# An antibody against an acidic carrier domain

How can a binder grip a surface crowded with carboxylates? These groups are costly to strip of water, so burying them calls for well-placed hydrogen-bond donors or positive charges, while nearby nonpolar atoms need a different kind of partner. Our target, a carrier domain-containing protein from an unclassified Mycobacterium, poses this problem to an antibody Fv. All structures here are models, so read every effect on binding as a prediction.

Target: MDDTSAFVRDTIASYLKIPVTHVTPEKNLDELGMDSLGALEMILTCEEKYGFSLNLDSEEVEIITVADAIGYVSKRVMAATDTA

Starting Fv: VH: QVQLTESGPGLVAPSQSLSITCTVSGFSLDNFSVHWVRQPPGKGLEWLVVIYFYDEEKYNSALKSRLSISKDNSKSQVFLKMNSLQTDDTAMYYCARSRAMDYWGQGTTLTVSS VL: DIELTQSPATLSVTPGDSVSLSCRASQSVRSNLHWYQQKSHESPRLLIKYANKLESGIPSRFSGSGSGTDFTLSINSVETEDFGMYFCQQSEETPFTFGGGTKLEIK

Modelled complex:
């Protein structure tokens, strides 16, 4: 299992104060109660864990669902690992 | 400004394969998903496939055996391939951005005819 | 597959009338329901996303409501430029199906 997926789900669940079992890939982040501040906190938490910038100053990104959030972080973690 | 443009062969014989290209500008394929949708003449819209910005693909199960999608981020292009074309595949083919499909290309017509 | 049923199939109105178009899903799509306008020989244009969120650049006379299985697109004071086809689409589960459409036409 990809540790990145578990970490992103745990981070979202912790921020929202809900069980991680409710943070499933198909769920819309805003329907779970996630807002733009929560999305920023998720990104910053992931940056701290992985030790590099996850592109906070980038262009608009389509992050609607939990799966999108996982995909966003996972892709950037893989890209950083390939250059390390 | 966001733009999508489809290009394809126009006319194809039955049993052949289709390759259609969606060229995008004003956004990155690393940040947005792209969908393919078709519309037979005078009829409604049929969703075909998506490629997510994180490279996962989802297909219309009725067509999955004949469809493939891929992209080349360096060229800002998304590719649709469809095998074993039949006359009822005749339609306008659109690419569209995002889950809510906020931007559409102008479409490209495919005619499948002997 | 989630079936979307739009009604009425055709709606004939005079400019200035207010109208409501219905979209009903065969199972819950939560709020993952979007509305598009398509004029003759044009690509679809997004009007409303996620049931009730007006897309940037769309006139405020358009609004959406509903959740679960029953959704409504409302147009206050229809203008001549509003005539055409209207489609709903769900993004809850694949295939991301469209409704059959409602034609809005001049009476």
């Amino acid at each position: 299992m990809d540790d990145t997926s578990a970490f992103v789900r745990d981070t979202i669940a912790s921020y929202l104060k809900i069980p991680v079992t409710h943070v499933t890939p198909e769920k819309n982040l805003d329907e779970l109660g996630m807002d733009s501040l929560g999305a920023l906190e998720m990104i910053l938490t992931c940056e701290e864990k992985y030790g590099f910038s996850l592109n906070l100053d980038s262009e608009e990104v389509e992050i609607i669902t939990v799966a999108d959030a996982i995909g966003y972080v996972s892709k950037r973690v893989m890209a950083a690992t390939d250059t390390a | 400004q966001v733009q999508l443009t489809e290009s394809g062969p126009g006319l194809v014989a039955p049993s052949q394969s289709l390759s259609i290209t969606c060229t995008v500008s004003g956004f990155s394929l690393d940040n947005f998903s792209v969908h393919w949708v078709r519309q037979p003449p005078g009829k409604g819209l049929e969703w075909l496939v998506v490629i997510y910005f994180y490279d996962e693909e989802k297909y219309n199960s009725a067509l999955k055996s004949r469809l493939s999608i891929s992209k080349d981020n360096s060229k800002s292009q998304v590719f649709l391939k469809m095998n074993s074309l039949q006359t009822d595949d005749t339609a306008m083919y659109y690419c569209a951005r995002s889950r809510a499909m906020d931007y559409w290309g102008q479409g490209t017509t495919l005619t499948v005819s002997s | 597959d989630i079936e979307l049923t739009q009604s009425p199939a055709t709606l004939s109105v005079t400019p200035g009338d207010s109208v409501s178009l219905s979209c009903r899903a065969s199972q819950s799509v939560r709020s993952n329901l979007h509305w598009y306008q398509q004029k003759s020989h044009e690509s679809p244009r997004l009007l409303i996303k996620y049931a009730n969120k007006l897309e940037s650049g769309i006139p405020s006379r358009f609004s959406g409501s509903g959740s679960g299985t029953d959704f409504t697109l409302s147009i206050n004071s229809v203008e001549t430029e509003d005539f055409g086809m209207y489609f709903c689409q769900q993004s809850e589960e694949t295939p991301f199906t469209f409704g059959g459409g409602t034609k809005l036409e001049i009476k």

H: and L: mark heavy- and light-chain residues, numbered sequentially along each chain; target residues have no prefix. Each design is compared with the template, the best design so far.

Initially, the heavy chain meets the loop around Glu62 and the helix carrying Asp68 and Lys75. The light chain reaches Ile64 and the stretch from Glu26 to Glu31.

## Design 1

H:Asn31→His + H:Ser33→Lys + H:Tyr54→Met + H:Arg99→Tyr is predicted to weaken binding greatly. No reliable pose emerges. In the template, H:Asn31, H:Ser33 and H:Arg99 all hydrogen-bond to Glu62, and the arginine forms salt bridges with Glu62 and Asp68. Changing them together may dismantle this network, but no single mutation can be blamed.

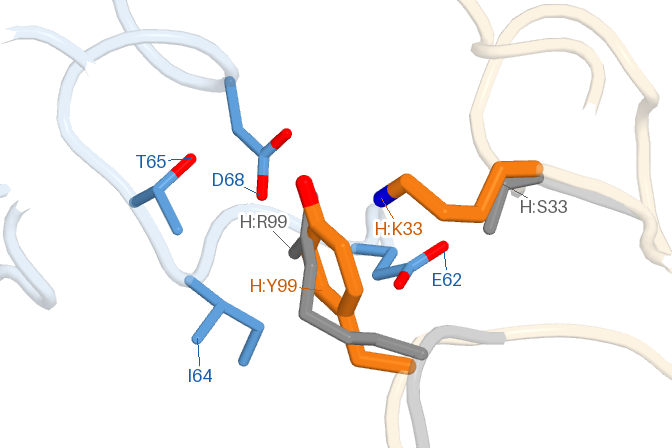
H:Arg99→Tyr and H:Ser33→Lys overlaid on the template pose near Glu62 and Asp68, with old side chains gray, new ones orange and target residues blue. Throughout, dashed lines are the polar contacts of just the one model drawn; only those that persist from model to model count as bonds in the text.

## Design 2

H:Tyr54→Arg + L:Ser31→Asn + L:Asn32→Leu ranks far lower. The model cannot place it confidently. H:Tyr54 normally lies against Ala67, Asp68 and Gly71 and hydrogen-bonds to Asp68; a flexible arginine may cover that helix less well. Leucine also lacks the polar side chain of L:Asn32, which bonds to Asn28.

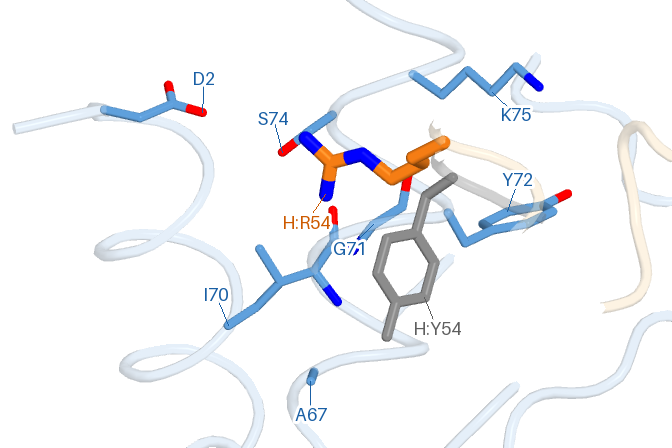
H:Tyr54→Arg overlaid on the template pose beside Ala67, Gly71 and Lys75.

## Design 3

H:Asn31→Ser + H:Ser98→Ile + L:Tyr50→Arg is a much poorer predicted binder. Its pose is uncertain. The mutations shorten the residue touching Val61 and Arg76, put a hydrocarbon near Glu62, and replace the ring against Ile64 with a charge. Any of these could contribute.

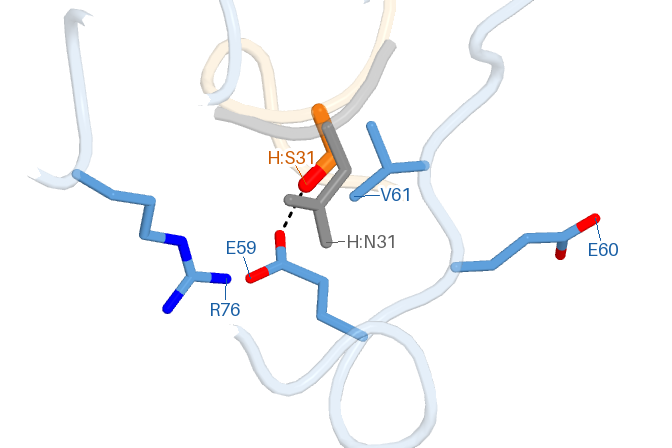
H:Asn31→Ser with Glu60, Val61 and Arg76.

## Design 4

H:Ser28→Ala + H:Asp30→Glu + H:Tyr54→Phe + H:Arg99→Thr is strongly disfavored by the calculation. No dependable complex forms. Glutamate keeps the charge that pairs with Lys75, but phenylalanine lacks tyrosine's hydroxyl and threonine cannot form salt bridges. Asp68 may thus lose two polar partners at once.

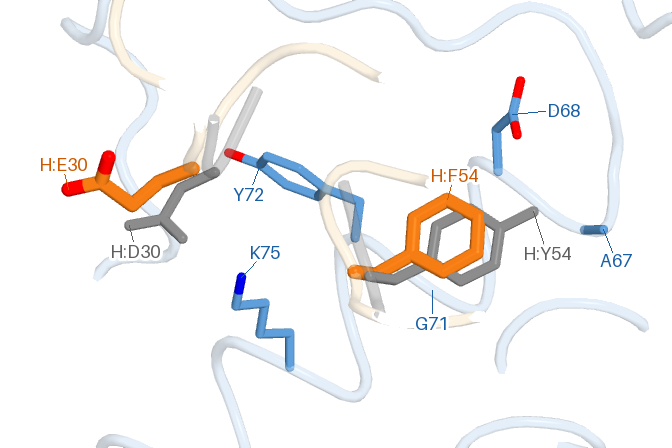
H:Tyr54→Phe and H:Asp30→Glu overlaid on the template pose near Asp68 and Lys75.

## Design 5

H:Glu56→Asp + H:Lys58→Arg + L:Arg30→Glu ranks about level with the template, which stays. Neither heavy-chain position steadily touches the target. L:Arg30 bonds to the Glu26 backbone and pairs with Glu31; its replacement pairs with Lys27 but sits near the like-charged Glu31. Mixed charges here may allow one salt bridge to substitute for another. Elsewhere, H:Asn31 loses Arg76 and H:Phe32 loses Val61.

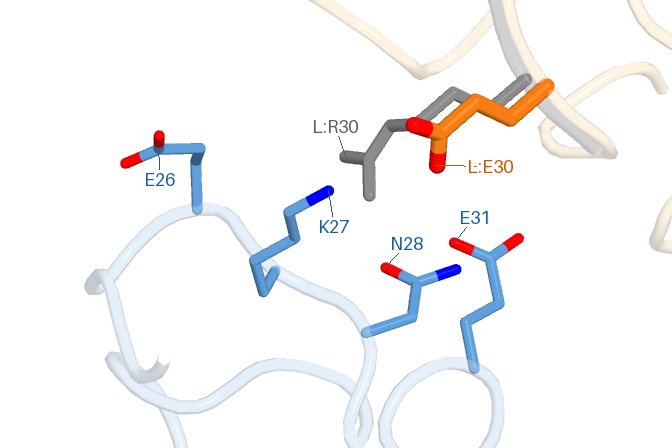
L:Arg30→Glu among Glu26, Lys27, Asn28 and Glu31.

## Design 6

H:Phe32→Tyr + H:Arg99→Tyr + L:Val29→Asp underperforms badly in silico. The pose is unresolved. A hydroxyl is added to the ring that rests on Glu60, Val61 and Glu62, and the arginine's salt bridges are given up. L:Val29 has no steady target contact, but an aspartate there might disturb its own loop.

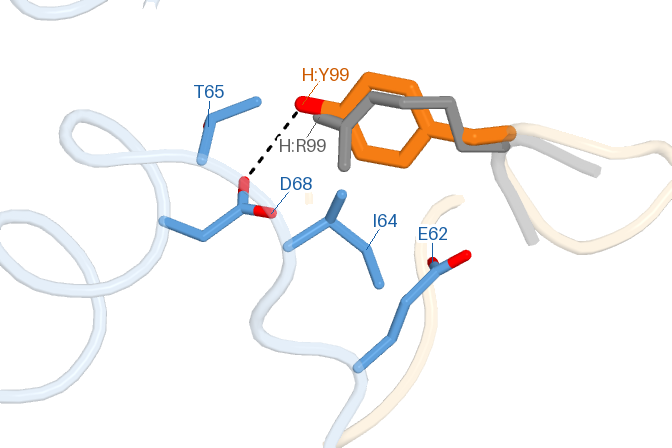
H:Arg99→Tyr with Glu62, Ile64 and Asp68.

## Design 7

With H:Lys58→Glu + H:Arg99→Tyr + L:Arg30→Asp, predicted binding weakens sharply. No convincing pose is found. Three positive charges disappear, including the partners of Glu31, Glu62 and Asp68, and two negative ones arrive. Repulsion from the acidic target is plausible, although design 5 tolerates an acid at L:30.

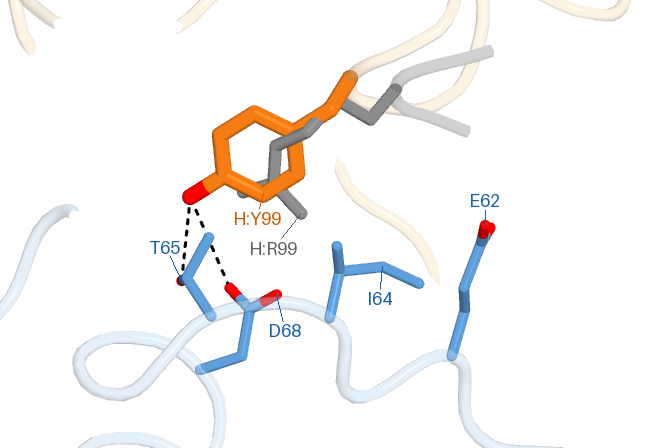
H:Arg99→Tyr beside Glu62, Thr65 and Asp68.

## Design 8

H:Asp30→Ile + H:Ser33→Thr + H:Tyr54→His + L:Asn32→Tyr ranks far below the template. Its placement is unreliable. Isoleucine cannot keep the salt bridge to Lys75, and the other mutations reshape residues that hydrogen-bond to Glu62, Asp68 and Asn28. Their separate costs are unknown.

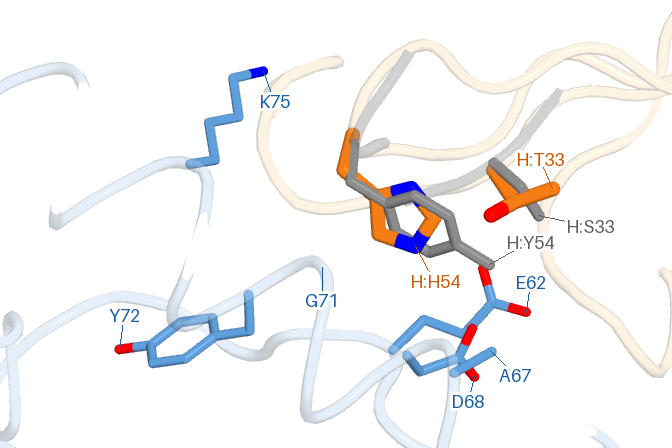
H:Tyr54→His and H:Ser33→Thr overlaid on the template pose near Glu62, Asp68 and Gly71.

## Design 9

H:Lys58→Arg + H:Arg99→Tyr + H:Ala100→Ser + L:Glu92→Arg is a better predicted binder and becomes the template. H:Tyr99 retains the backbone hydrogen bond to Glu62. In place of salt bridges, it packs against Glu62, Ile64 and Asp68 and hydrogen-bonds to Asp68. L:Arg92 now grazes Glu26, Lys27 and Glu31, while H:Arg58 and H:Ser100 make no lasting contact. H:Asn31 loses Arg76, H:Phe32 loses Val61, and H:Ser33 keeps only its backbone bond to Glu62.

The same tyrosine appears in designs 1, 6 and 7, so context evidently matters. Here the neighboring loops are intact, and L:Arg92 may offset the lost positive charge.

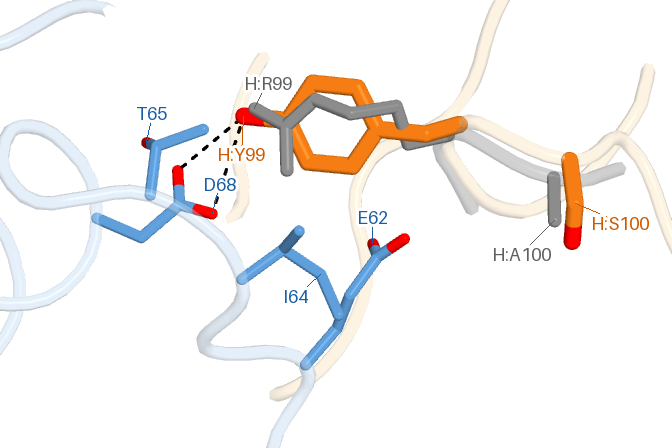
H:Arg99→Tyr and H:Ala100→Ser with Glu62, Ile64 and Asp68.

## Design 10

The calculation heavily disfavors H:Asn31→Trp + H:Ser33→Leu + H:Tyr52→Asp + L:Tyr50→Lys. The binder shifts. Tryptophan packs against Val61, Tyr72, Lys75 and Arg76, but H:31 and H:33 both lose their bonds to Glu62. H:Asp52 puts a negative charge near Asp68, and L:Lys50 gives up Ile64, only brushing target Asp30. The new packing apparently cannot repay these losses.

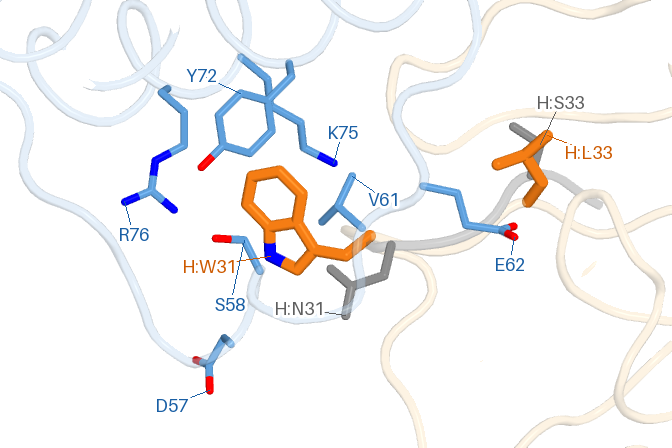
H:Asn31→Trp and H:Ser33→Leu with Val61, Glu62, Tyr72 and Arg76.

## Design 11

H:Arg58→Glu + H:Tyr99→Lys + L:Arg30→Ser + L:Arg92→Glu underperforms the template in silico. Lysine keeps the backbone bond to Glu62 but loses the ring's packing and its bond to Asp68; H:Tyr54 also stops bonding to Asp68. L:Ser30 trades a salt bridge with Glu31 for a hydrogen bond, and neither new glutamate makes steady contact. Lost packing and added negative charge could both matter.

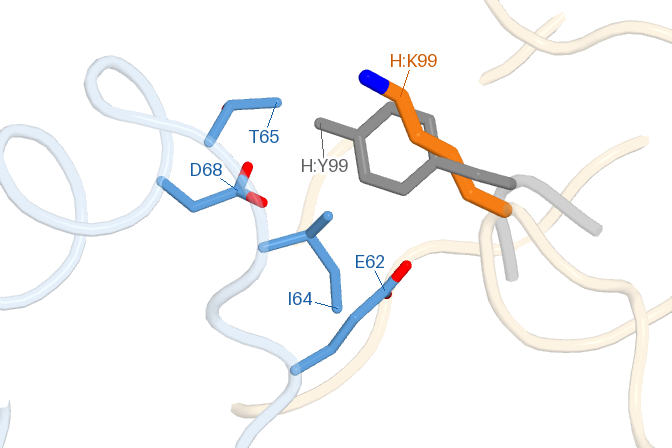
H:Tyr99→Lys with Glu62, Ile64 and Asp68.

## Design 12

H:Ser33→Thr + H:Tyr54→Trp + L:Tyr50→Arg is predicted to bind far more weakly. It has no trustworthy pose. Threonine adds a branch beside Glu62, tryptophan enlarges the ring against the helix, and arginine again removes the aromatic partner of Ile64. Poor shape matching is one possible explanation.

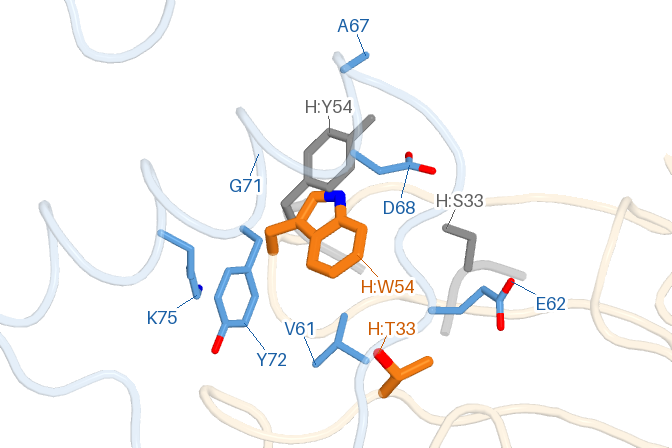
H:Tyr54→Trp and H:Ser33→Thr with Glu62, Asp68 and Gly71.

## Design 13

H:Asp30→Leu + H:Phe32→Ser + H:Tyr54→Gln + H:Asp55→Tyr ranks much lower. The model settles on no clear arrangement. The rings covering the Glu62 loop and the helix both go, as do two acids near Lys75, so packing and charge pairing probably suffer together.

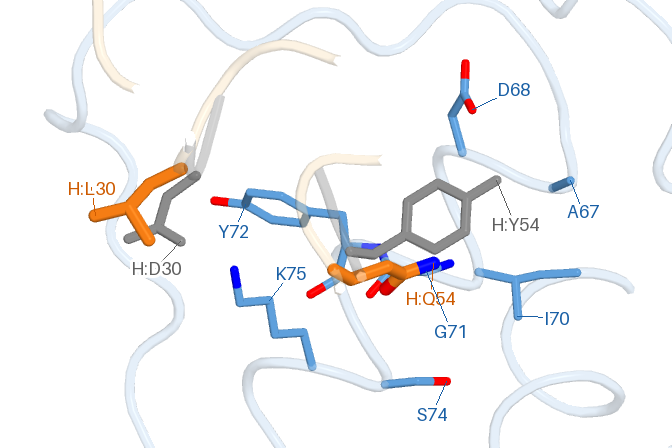
H:Tyr54→Gln and H:Asp30→Leu overlaid on the template pose near Asp68, Gly71 and Lys75.

## Design 14

H:Ser33→His + H:Tyr99→Trp + L:Tyr50→Val makes a far poorer predicted binder. Its pose is doubtful. Two larger rings may crowd Glu62, while tryptophan lacks the hydroxyl available to Asp68. Valine is nonpolar but may be too short to reach Ile64.

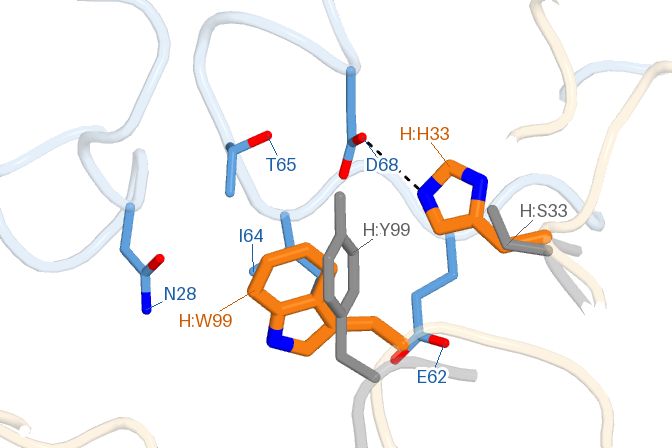
H:Tyr99→Trp and H:Ser33→His with Glu62, Ile64 and Asp68.

## Design 15

H:Phe32→Ile + H:Tyr52→Ala + H:Tyr54→Arg + L:Asn32→Thr underperforms by a wide margin in silico. No binding mode is well defined. Three aromatic rings vanish, two of them packed against the target, and the partner of Asn28 is shortened. As in design 2, arginine at H:54 does not rescue the design, despite nearby Asp68.

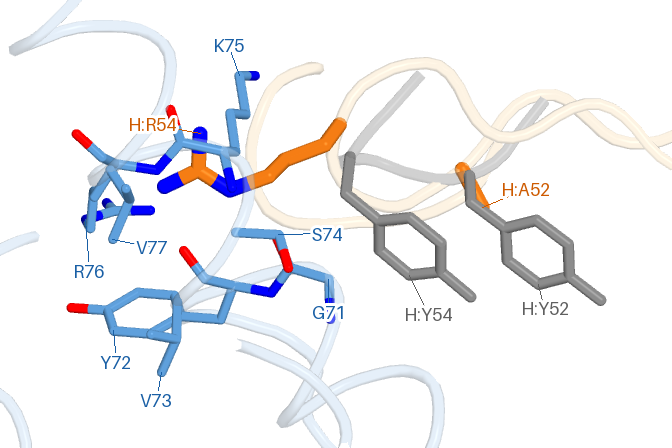
H:Tyr54→Arg and H:Tyr52→Ala overlaid on the template pose near Gly71, Tyr72 and Lys75.

## Design 16

H:Ser33→Asn + H:Ser98→Lys + L:Arg30→Ser is predicted to strengthen binding, and all three mutations enter the template. Asparagine keeps the backbone bond to Glu62 and adds a second hydrogen bond. Lysine packs against Glu62, which serine only grazed; its charge may help, although no salt bridge is modeled. L:Ser30 hardly reaches Glu31, which now pairs with L:Arg92. Closer engagement of Glu62 plausibly explains the gain, though no mutation is tested alone.

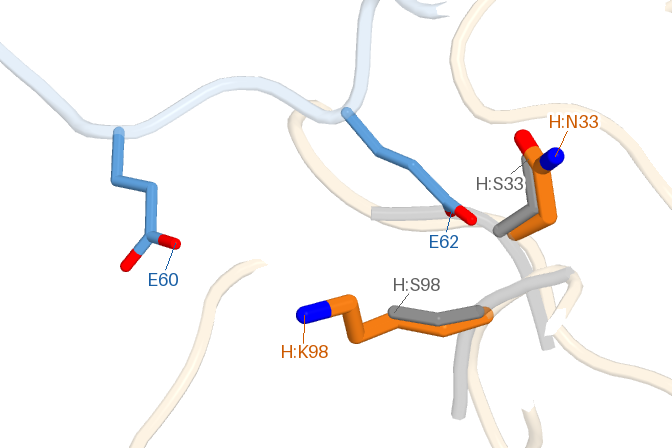
H:Ser98→Lys and H:Ser33→Asn with Glu60 and Glu62.

## Design 17

H:Asp30→Gln + H:Asn31→Gln + H:Phe32→Thr + L:Ser30→Tyr ranks far lower. The binder moves, leaving the glutamines skimming target Asp30 and the stretch from Gly33 to Ser36. The Lys75 salt bridge and this loop's former contacts with Glu59 through Glu62 are lost, and neither H:Thr32 nor L:Tyr30 finds a steady partner. The original CDR-H1 residues may help fix the binder's position.

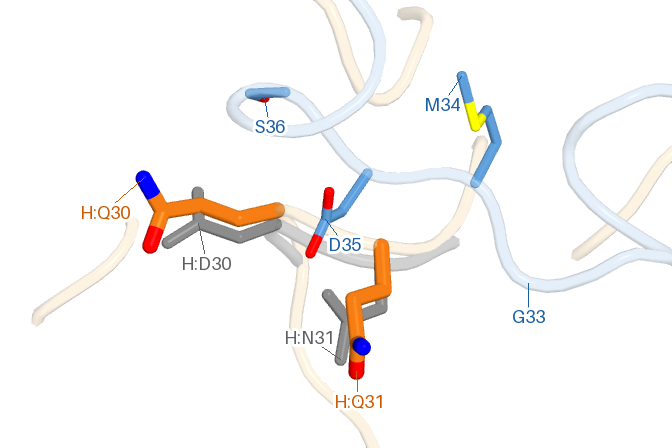
H:Asn31→Gln and H:Asp30→Gln near Gly33, Met34, Asp35 and Ser36, with the old binder overlaid on the new pose.

## What this target wants

Design 16 is the best overall, combining its own mutations with those of design 9. It is a far better predicted binder than the starting Fv, with moderate confidence in its interface.

Final Fv: VH: QVQLTESGPGLVAPSQSLSITCTVSGFSLDNFNVHWVRQPPGKGLEWLVVIYFYDEERYNSALKSRLSISKDNSKSQVFLKMNSLQTDDTAMYYCARKYSMDYWGQGTTLTVSS VL: DIELTQSPATLSVTPGDSVSLSCRASQSVSSNLHWYQQKSHESPRLLIKYANKLESGIPSRFSGSGSGTDFTLSINSVETEDFGMYFCQQSRETPFTFGGGTKLEIK

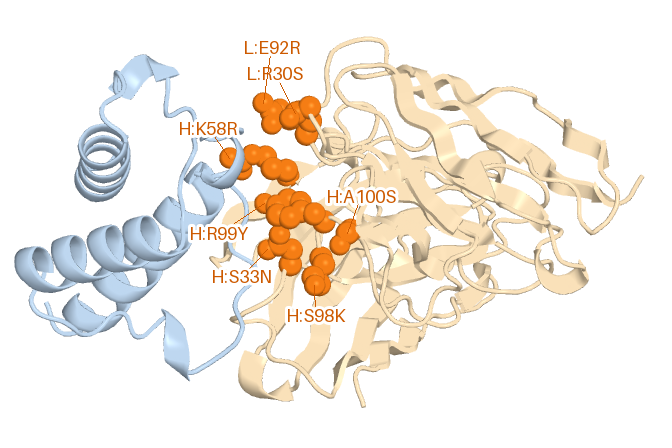
The final complex, with the target pale blue, the binder pale orange and side chains that differ from the start as orange spheres.

The predictions favor surrounding Glu62 with hydrogen bonds from H:Asn33 and the backbones of H:Asn31 and H:Tyr99, backed by packing from H:Phe32 and H:Lys98. At H:99 they favor, in the right context, a tyrosine that both covers Ile64 and bonds to Asp68. Aromatic rings at H:53 and H:54 cover the helix, and L:Tyr50 covers Ile64. Around the edge, H:Asp30 pairs with Lys75, L:Asn32 bonds to Asn28 and L:Arg92 pairs with Glu31, while L:30 accepts varied polar residues.

The calculations argue against branched, very bulky or long charged side chains at H:33, and against adding several negative charges together. Every design that replaces H:Asp30, H:Asn31, H:Phe32, H:Tyr54, L:Asn32 or L:Tyr50 ranks far lower. Those mutations always come with others, so none of these residues is proven essential, but the predictions favor keeping them.